The target is an alanine acetyltransferase from Bacillaceae.

Target sequence: MFTHRIDSATYMKLLEPQDSDKLYQLIDSSREHLRQWLPWVDQNTTVEHSRQFIQHTLDQFASNNGFTAGIWYQGALAGVIGFHKIDWSNRSTSLGYWLGEEYTGLGLMQKAVSKSLDYAFLELRLNRVEIRSAIGNVRSRRIPEKLNFTHEGTIRQAEKLVYGYVNHNVYGMLLEEWEAKENSKTNDDETNG

Starting antibody Fv, with heavy (HC) and light (LC) chains each numbered sequentially: VH: QVQLQESGPGLVKPSETLSLTCTVSGGSISNYYWSWVRQPPGKGLEWIGYIFNTGDPVYNPSLKSRLTISVDMSKSQFSLTLSSATAADTAVYYCARLDEENEIDYFAYWGQGTLVTVSS VL: DIVMTQSPLSLPVTPGEPASISCRSSQSLEKGEIYKFLAWYLQKPGQSPQLLIYLGSNRASGVPDRFSGSGSGTDFTLKISRVEAEDVGVYYCMQSFQEPFTFGQGTRLEIK

A model of the two together, with the target as the first chain:
Amino acid sequence: MFTHRIDSATYMKLLEPQDSDKLYQLIDSSREHLRQWLPWVDQNTTVEHSRQFIQHTLDQFASNNGFTAGIWYQGALAGVIGFHKIDWSNRSTSLGYWLGEEYTGLGLMQKAVSKSLDYAFLELRLNRVEIRSAIGNVRSRRIPEKLNFTHEGTIRQAEKLVYGYVNHNVYGMLLEEWEAKENSKTNDDETNG
Amino acid sequence: QVQLQESGPGLVKPSETLSLTCTVSGGSISNYYWSWVRQPPGKGLEWIGYIFNTGDPVYNPSLKSRLTISVDMSKSQFSLTLSSATAADTAVYYCARLDEENEIDYFAYWGQGTLVTVSS
Amino acid sequence: DIVMTQSPLSLPVTPGEPASISCRSSQSLEKGEIYKFLAWYLQKPGQSPQLLIYLGSNRASGVPDRFSGSGSGTDFTLKISRVEAEDVGVYYCMQSFQEPFTFGQGTRLEIK
């Protein structure tokens, strides 16, 4: 069981088949909120669809090709975060995430992404983590912005959503940038201002 | 302490472009969200938009078609332009820093405001 | 757009007495029981707005403890336990639950 505590109320844990009911309930209660940017929610209409998704993510994890974790807040499943495919030859991956509607605005995702970067760079020894976000998804953009990812460009018409094609911003974080940030954070904890 | 100061012409002719600059001092312009808010005389406050670094701005939909917000990092300034000005754009314009705690936004620092009158 | 409705719009108060300002939103501004997407600002005569309360109930730095914010869901209140002459001005609530950010109409507090 892979569990990473974020704070006293929040932890990340691999999704398991027994979480299927909770995952489906979270998707269903947040469907209108999520549909705007995540068209797959309309294909997830039963608990069995969520169970199949979880099984797929466990197969991916077993193949050393990514993982998907639930974000748990006060004992409830609040959202999902995970690495897509891992390119081991280039030591690179991309990060995807979402929160249920009632769990947005609690600071959960920024903490979860920060912890996931620690795992990617320090445990998996990757060199690069990428986040792609639709230009119009201003709240999702704030995560890489606040964590000082580099905005590397825009991919035109990168995704077809229910209302048309959207462009994606591409944000990248490098191992050396993450290490420099952690060293600077250690120095700033000094009491001499 | 961070300080913000608006500058620009106080009088703009109808159909011309309203243009303002906010100078940031006493703190970094980088890695903060910067916003414009306006207040027509005798009326309430209207949020205009915000920007992070040199990224894509987020605009109030009511103004989006005429609005540009941008940042000049080297001058520690961010700017507002509003094309095709009308009398309805007459207002005191404020720049402000958009802060957040736990993903909840608020305006902690405000400029002094500058009145822009749109009149022939 | 989330509509913010303040009451009263005009509030004459005798110095030393309490004051209360109501702000109502067209939809809930909260997630969980703690976090509220609501701020209060005071605009003193001839000045820019200044932050009083954020996250529904947290006082901004330098704001006296006679100011308090409370409320939940769609109903929020700013209270001043003992009004002083320096409290004169227009009070605005603002929601930041979603863009566009929107303000209440303002409540003008005046000393009688």

Every structure and outcome here comes from computation rather than from an assay.

The first design is HC Glu100Thr + HC Asn102Ser + LC Glu99Met. HC Glu100 forms a salt bridge with target Lys146, HC Asn102 grazes the target's Gly105–Gly107 loop, and LC Glu99 pairs with target Arg139 and Arg142. The prediction is that these mutations may make the binder less potent than the starting antibody, which remains the incumbent, or best design so far. HC Thr100 still touches Lys146, but both glutamates' salt bridges are gone, as is one from HC Asp105 to target Arg139. Removing two acids beside a basic patch plausibly hurts, though no single mutation can be blamed.

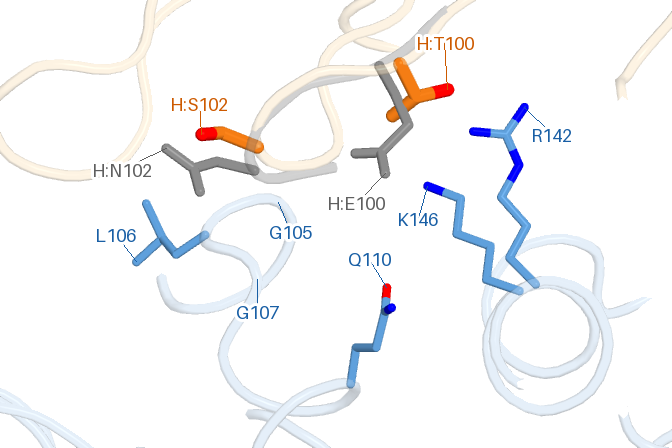
HC Glu100Thr + HC Asn102Ser near target Gly105–Gly107, Arg142 and Lys146, with old side chains gray, new ones orange and target residues blue. The close-ups each come from a single predicted structure, whose polar contacts are dashed; the text counts only contacts that most of the models share.

HC Val58Leu lengthens a CDR-H2 side chain that rests on target Val138. The predicted interface is far worse than the incumbent's. The antibody can no longer be placed reliably, so there are no new contacts to inspect. One guess is that this spot closely fits valine's compact, branched shape.

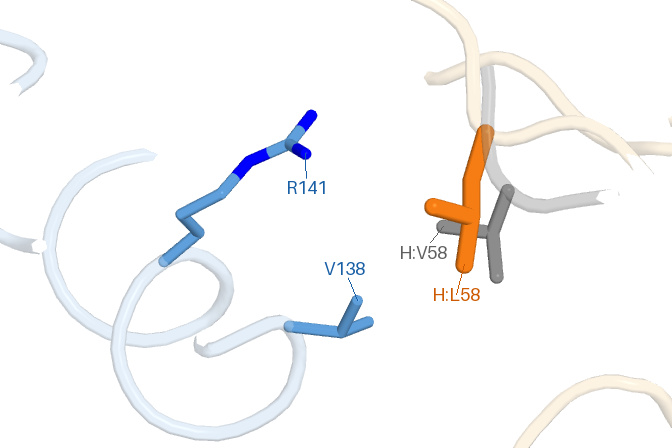
HC Val58Leu beside target Val138 and Arg141.

LC Gly32Leu adds a side chain at a CDR-L1 position with no steady target contact. It shifts predicted binding favorably, and this design becomes the incumbent. The leucine nestles against target Tyr73, Glu102, Tyr103 and Leu106, with a backbone hydrogen bond to Glu102. Nearby, LC Lys31 and LC Tyr35 gain hydrogen bonds, while HC Glu103 loses one. The benefit probably comes from covering a largely hydrophobic patch that glycine cannot reach.

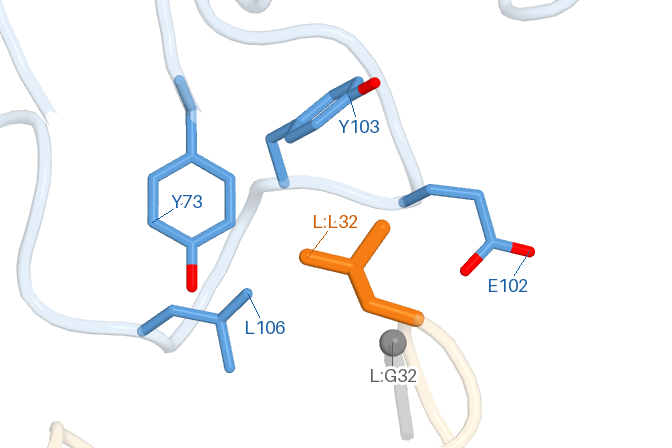
LC Gly32Leu with target Tyr73, Glu102, Tyr103 and Leu106.

HC Phe52Leu replaces a CDR-H2 ring lying against target Glu145. In the model, it likely disfavors complex formation, and it is dropped. Leucine still meets Glu145, although HC Glu100 loses its packing against target Lys146. These contacts do not clearly explain the setback.

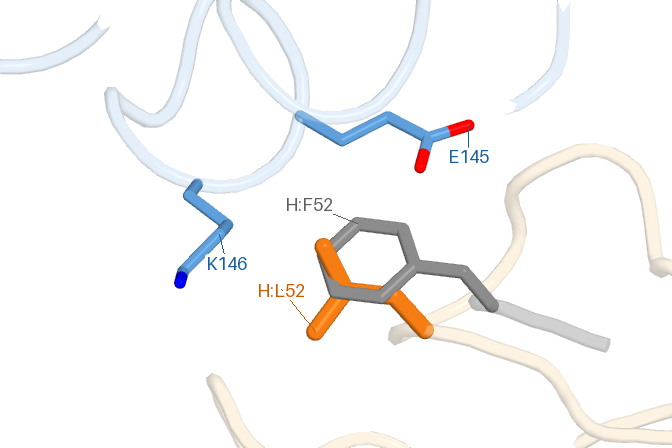
HC Phe52Leu near target Glu145 and Lys146.

Next comes HC Tyr33His + LC Leu32Pro + LC Phe37Val. HC Tyr33, in CDR-H1, lies along target Arg142, Glu145 and Lys146 and hydrogen-bonds to Glu145. LC Leu32 covers the hydrophobic patch, where LC Phe37 also touches target Leu106. The trio is predicted to make the binder far less potent than the incumbent, and no dependable pose emerges. Shrinking side chains on both chains may remove too much packing, and proline may also distort CDR-L1.

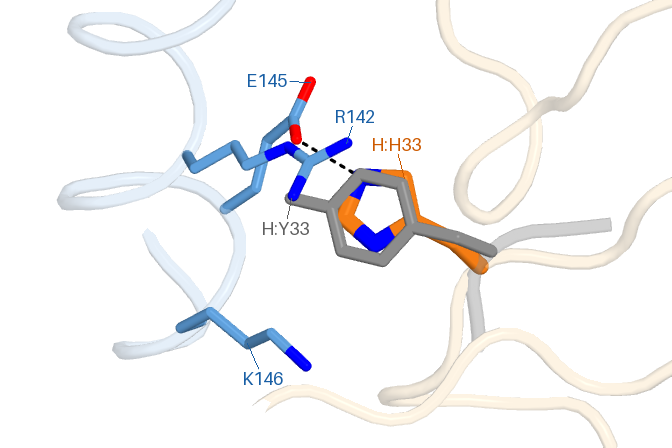
HC Tyr33His with target Arg142, Glu145 and Lys146.

HC Tyr33Arg + HC Phe52Trp + HC Val58Ile alters three residues facing one target helix: the tyrosine spans its Arg142, Glu145 and Lys146, the phenylalanine meets Glu145, and the valine meets Val138. The computed interface is much worse than that of the incumbent, which stays. The binding arrangement is uncertain, so crowding and repulsion between the new arginine and the basic helix are only possible explanations.

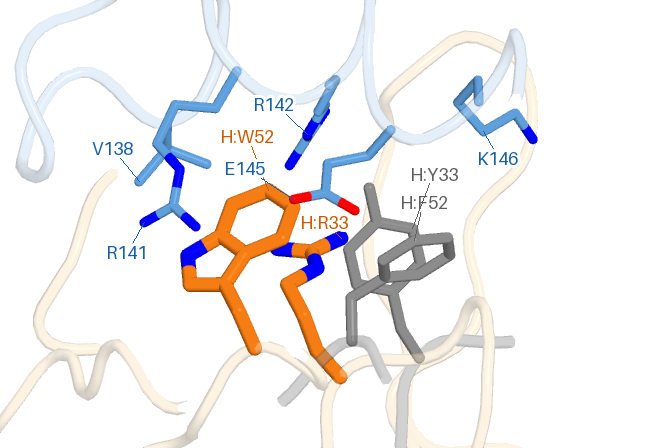
HC Tyr33Arg + HC Phe52Trp alongside target Val138, Arg141, Arg142, Glu145 and Lys146.

HC Tyr50Arg changes a CDR-H2 residue that hydrogen-bonds to target Arg142. Placed in the incumbent, it shifts modelled binding unfavorably and is not kept. The new arginine sits close to Arg142, and both HC Asp105 and LC Glu99 lose their salt bridges to target Arg139. Like charges probably repel here and unsettle the neighboring pairs.

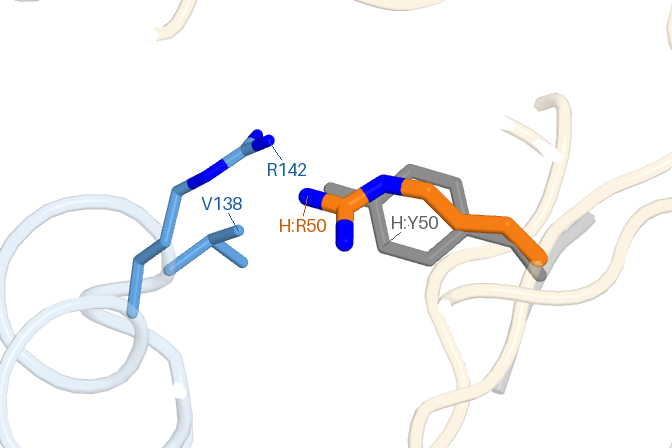
HC Tyr50Arg near target Val138 and Arg142.

HC Asn102Asp puts a charge on the CDR-H3 residue that skims target Gly105, Leu106 and Gly107. Predicted complex formation is essentially unaffected, so the incumbent stands. Aspartate brushes the same loop just as lightly, apparently with no partner for its charge in this pose.

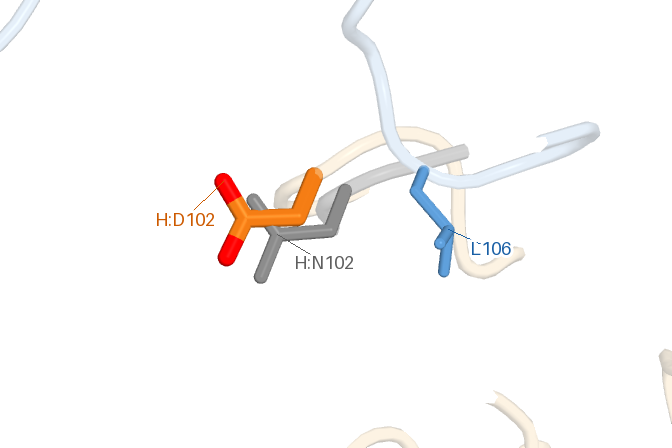
HC Asn102Asp beside target Leu106.

HC Tyr50Ala + HC Asp56Ser + LC Leu32Phe reaches across the interface. HC Tyr50 bonds to target Arg142, HC Asp56 touches target Ile135 and makes a backbone hydrogen bond to Arg141, and LC Leu32 occupies the hydrophobic patch. The binder is expected to be far less potent, and the design is set aside. No trustworthy pose is available to show why. Lost heavy-chain contacts or an oversized ring at LC 32 could each contribute.

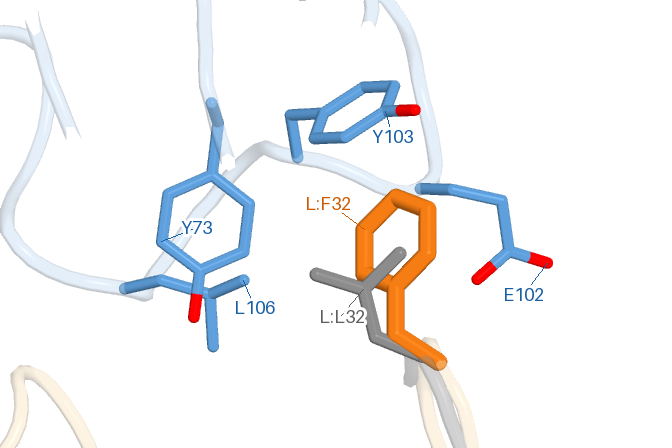
LC Leu32Phe, overlaid on the incumbent's pose, with target Tyr73, Glu102, Tyr103 and Leu106.

In HC Gly55Asn + HC Glu100Asp + LC Ile34Glu, only HC Glu100 starts with a steady contact, leaning on target Lys146 and pairing with its charge. The predicted interface is better than the incumbent's, and all three mutations carry forward. HC Asn55 hydrogen-bonds to target Glu145, HC Asp100 keeps the salt bridge, and LC Glu34 grazes target Tyr73 and Gln74. HC Asn102 also gains a backbone-to-backbone hydrogen bond with target Gly107. Adding polar contacts while preserving the charge pair may explain the gain, but the credit cannot be divided.

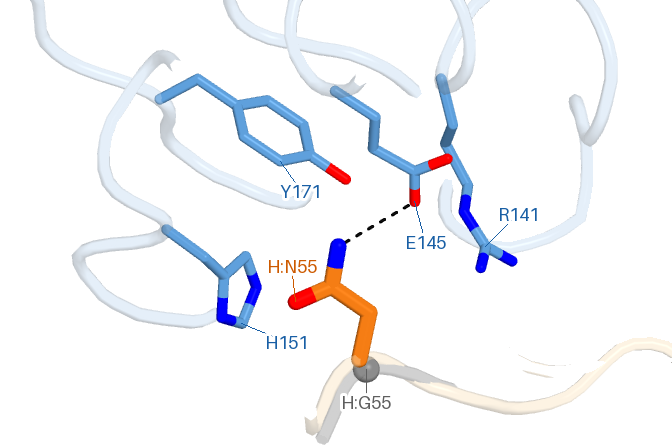
HC Gly55Asn with target Arg141, Glu145, His151 and Tyr171.

LC Tyr35His swaps a CDR-L1 ring that touches target Tyr73 and Leu106 and hydrogen-bonds to the former. It leaves predicted binding about where it was, and the incumbent keeps its tyrosine. Histidine gives up the packing against Tyr73 but retains the hydrogen bond and the Leu106 contact, which seem sufficient.

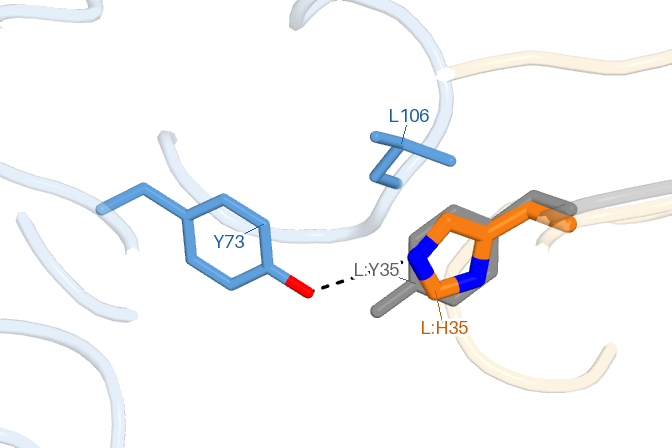
LC Tyr35His beside target Tyr73 and Leu106.

LC Ser96Arg enlarges a CDR-L3 residue that only just reaches target Arg139. By prediction, it likely disfavors complex formation, and it is discarded. The arginine makes only glancing contact with target Gly105. The contacts offer little explanation, though extra positive charge near the basic helix may be unwelcome.

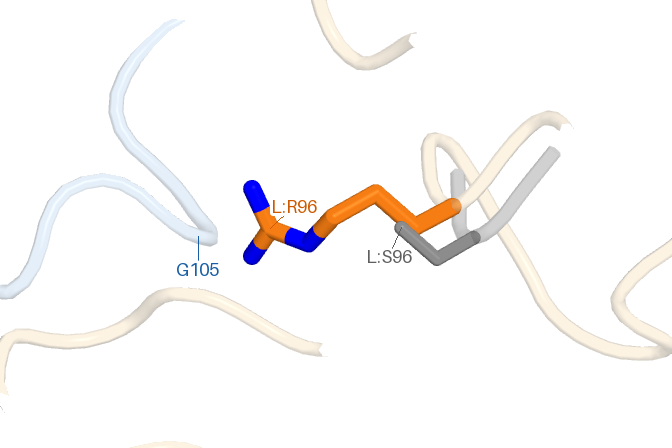
LC Ser96Arg near target Gly105.

HC Phe52Ile + HC Asn102Asp + LC Glu99Leu revisits three positions. HC Phe52 rests on target Glu145, HC Asn102 holds the backbone of target Gly107, and LC Glu99 pairs with target Arg139 and Arg142. Together the mutations are predicted to make the binder more potent, giving a new incumbent. HC Ile52 stays on Glu145, HC Asp102 adds a salt bridge to target Lys111, and LC Leu99 trades the arginine pairings for contact with target Val138. Elsewhere, HC Asp100 picks up target Arg142 and HC Asp56 bonds to target Asn169, while HC Tyr50 and HC Asn55 lose hydrogen bonds. Recall that HC Asn102Asp alone is neutral in an earlier background. Its reach to Lys111 may depend on how the surrounding mutations position the loop, and its share of this gain is unknown.

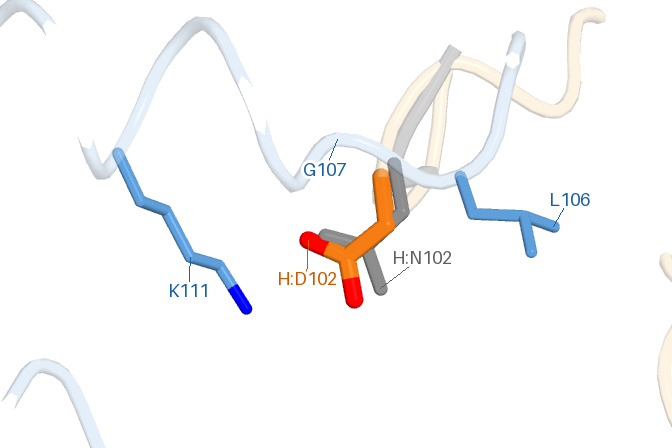
HC Asn102Asp with target Leu106, Gly107 and Lys111.

HC Asn55Arg + HC Asp102Ser + HC Asp105Asn replaces an asparagine lying on target Glu145 and two CDR-H3 acids paired with target Lys111 and Arg142, respectively. The modelled interface is far worse than that of the incumbent, which is retained. HC Arg55 moves onto target His151, HC Ser102 keeps only the backbone bond, and HC Asn105 holds Arg142 by a hydrogen bond alone. HC Asp100 also loses its salt bridge to target Lys146. The combined shift toward positive charge probably suits this basic surface poorly.

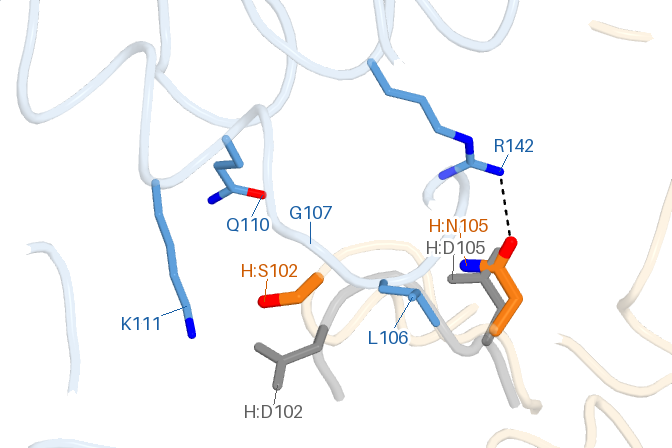
HC Asp102Ser + HC Asp105Asn near target Gly107, Gln110, Lys111 and Arg142.

LC Leu32Val shortens the side chain covering target Tyr73, Glu102, Tyr103 and Leu106. It shifts computed binding unfavorably, so leucine stays. Valine reaches both tyrosines but neither Glu102 nor Leu106, suggesting that this patch rewards length as well as hydrophobicity.

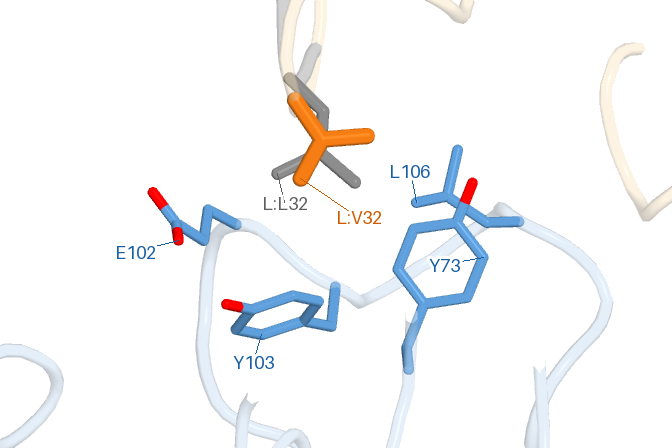
LC Leu32Val with target Tyr73, Glu102, Tyr103 and Leu106.

Now consider HC Asp102Ser + LC Leu32Arg + LC Glu34Asp. HC Asp102 engages target Gly107 and Lys111, LC Leu32 fills the hydrophobic patch, and LC Glu34 brushes target Tyr73. The combination is predicted to disfavor complex formation and is not adopted. HC Ser102 loses both bonds, and LC Asp34 merely skims target Gln74. LC Arg32 keeps contact with target Tyr73 and Tyr103 and hydrogen-bonds to Gln74 and Tyr103, but leaves Glu102 and Leu106. The new bonds apparently do not repay the lost packing and CDR-H3 contacts.

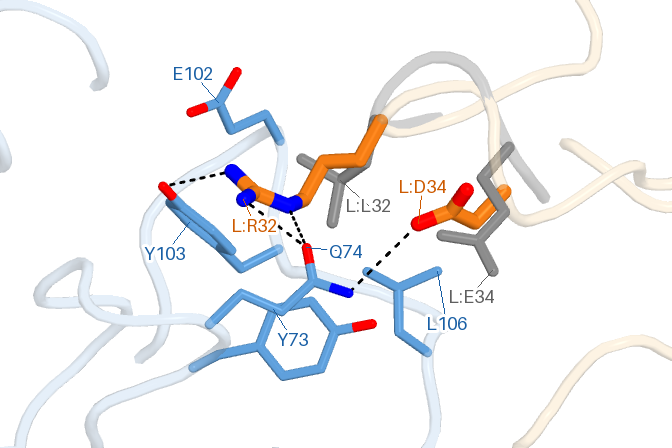
LC Leu32Arg + LC Glu34Asp near target Tyr73, Gln74, Glu102, Tyr103 and Leu106.

Another design is HC Val58Thr + LC Lys31Tyr + LC Phe97Met. HC Val58 sits on target Val138, and LC Phe97 grazes target Arg139. LC Lys31, despite lying near that arginine's like charge, hydrogen-bonds to target Glu101 and Thr104 and touches Leu106. The prediction is a far less potent binder than the incumbent, with no well-defined pose. Losing lysine's hydrogen bonds or putting a hydroxyl against target Val138 could be responsible, but the effects cannot be separated.

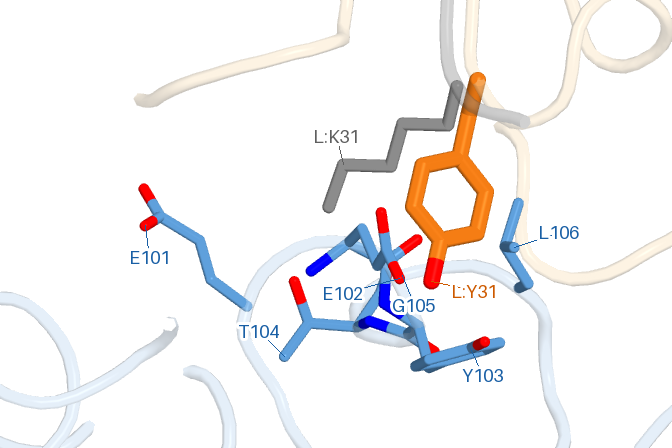
LC Lys31Tyr, overlaid on the incumbent's pose, beside target Glu101 through Leu106.

The best design overall carries HC Phe52Ile + HC Gly55Asn + HC Glu100Asp + HC Asn102Asp + LC Gly32Leu + LC Ile34Glu + LC Glu99Leu. Its interface is confidently modelled, and it is predicted to bind far better than the starting antibody.

Its sequence is: VH: QVQLQESGPGLVKPSETLSLTCTVSGGSISNYYWSWVRQPPGKGLEWIGYIINTNDPVYNPSLKSRLTISVDMSKSQFSLTLSSATAADTAVYYCARLDDEDEIDYFAYWGQGTLVTVSS VL: DIVMTQSPLSLPVTPGEPASISCRSSQSLEKLEEYKFLAWYLQKPGQSPQLLIYLGSNRASGVPDRFSGSGSGTDFTLKISRVEAEDVGVYYCMQSFQLPFTFGQGTRLEIK

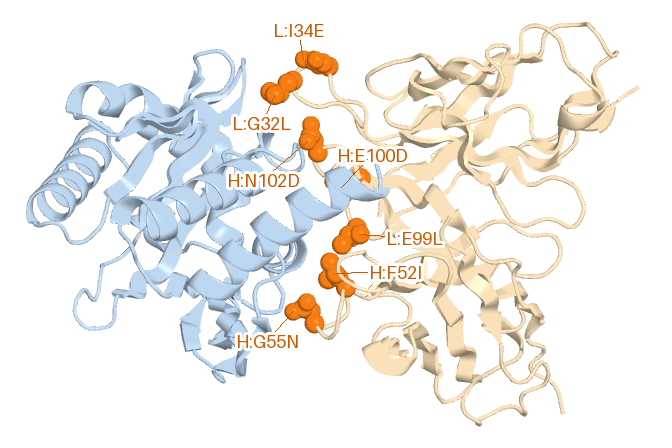
The whole final complex, with the target pale blue, the binder pale orange and side chains that differ from the start as orange spheres.

Against this target, the predictions favor an acidic CDR-H3, with HC Asp100, Asp102 and Asp105 meeting target Lys146, Lys111 and Arg142. They also favor leucine at LC 32, the only improvement traced to one mutation, on the patch around target Tyr73, Tyr103 and Leu106. Beside it, LC Lys31 supplies hydrogen bonds, LC Phe37 adds packing, and LC 35 accepts tyrosine or histidine. Along the target helix, the favored design sets HC Tyr33, Ile52 and Asn55 against target Glu145, and the nonpolar HC Val58 and LC Leu99 against target Val138, so not every starting salt bridge has to survive.

The predictions discourage arginine near the basic helix, as at HC 50 and LC 96, and combinations that strip acids from CDR-H3. Shape also deserves care: valine at LC 32 and leucine at HC 52 each lower predicted binding, and leucine at HC 58 lowers it sharply, even though all three keep the position hydrophobic.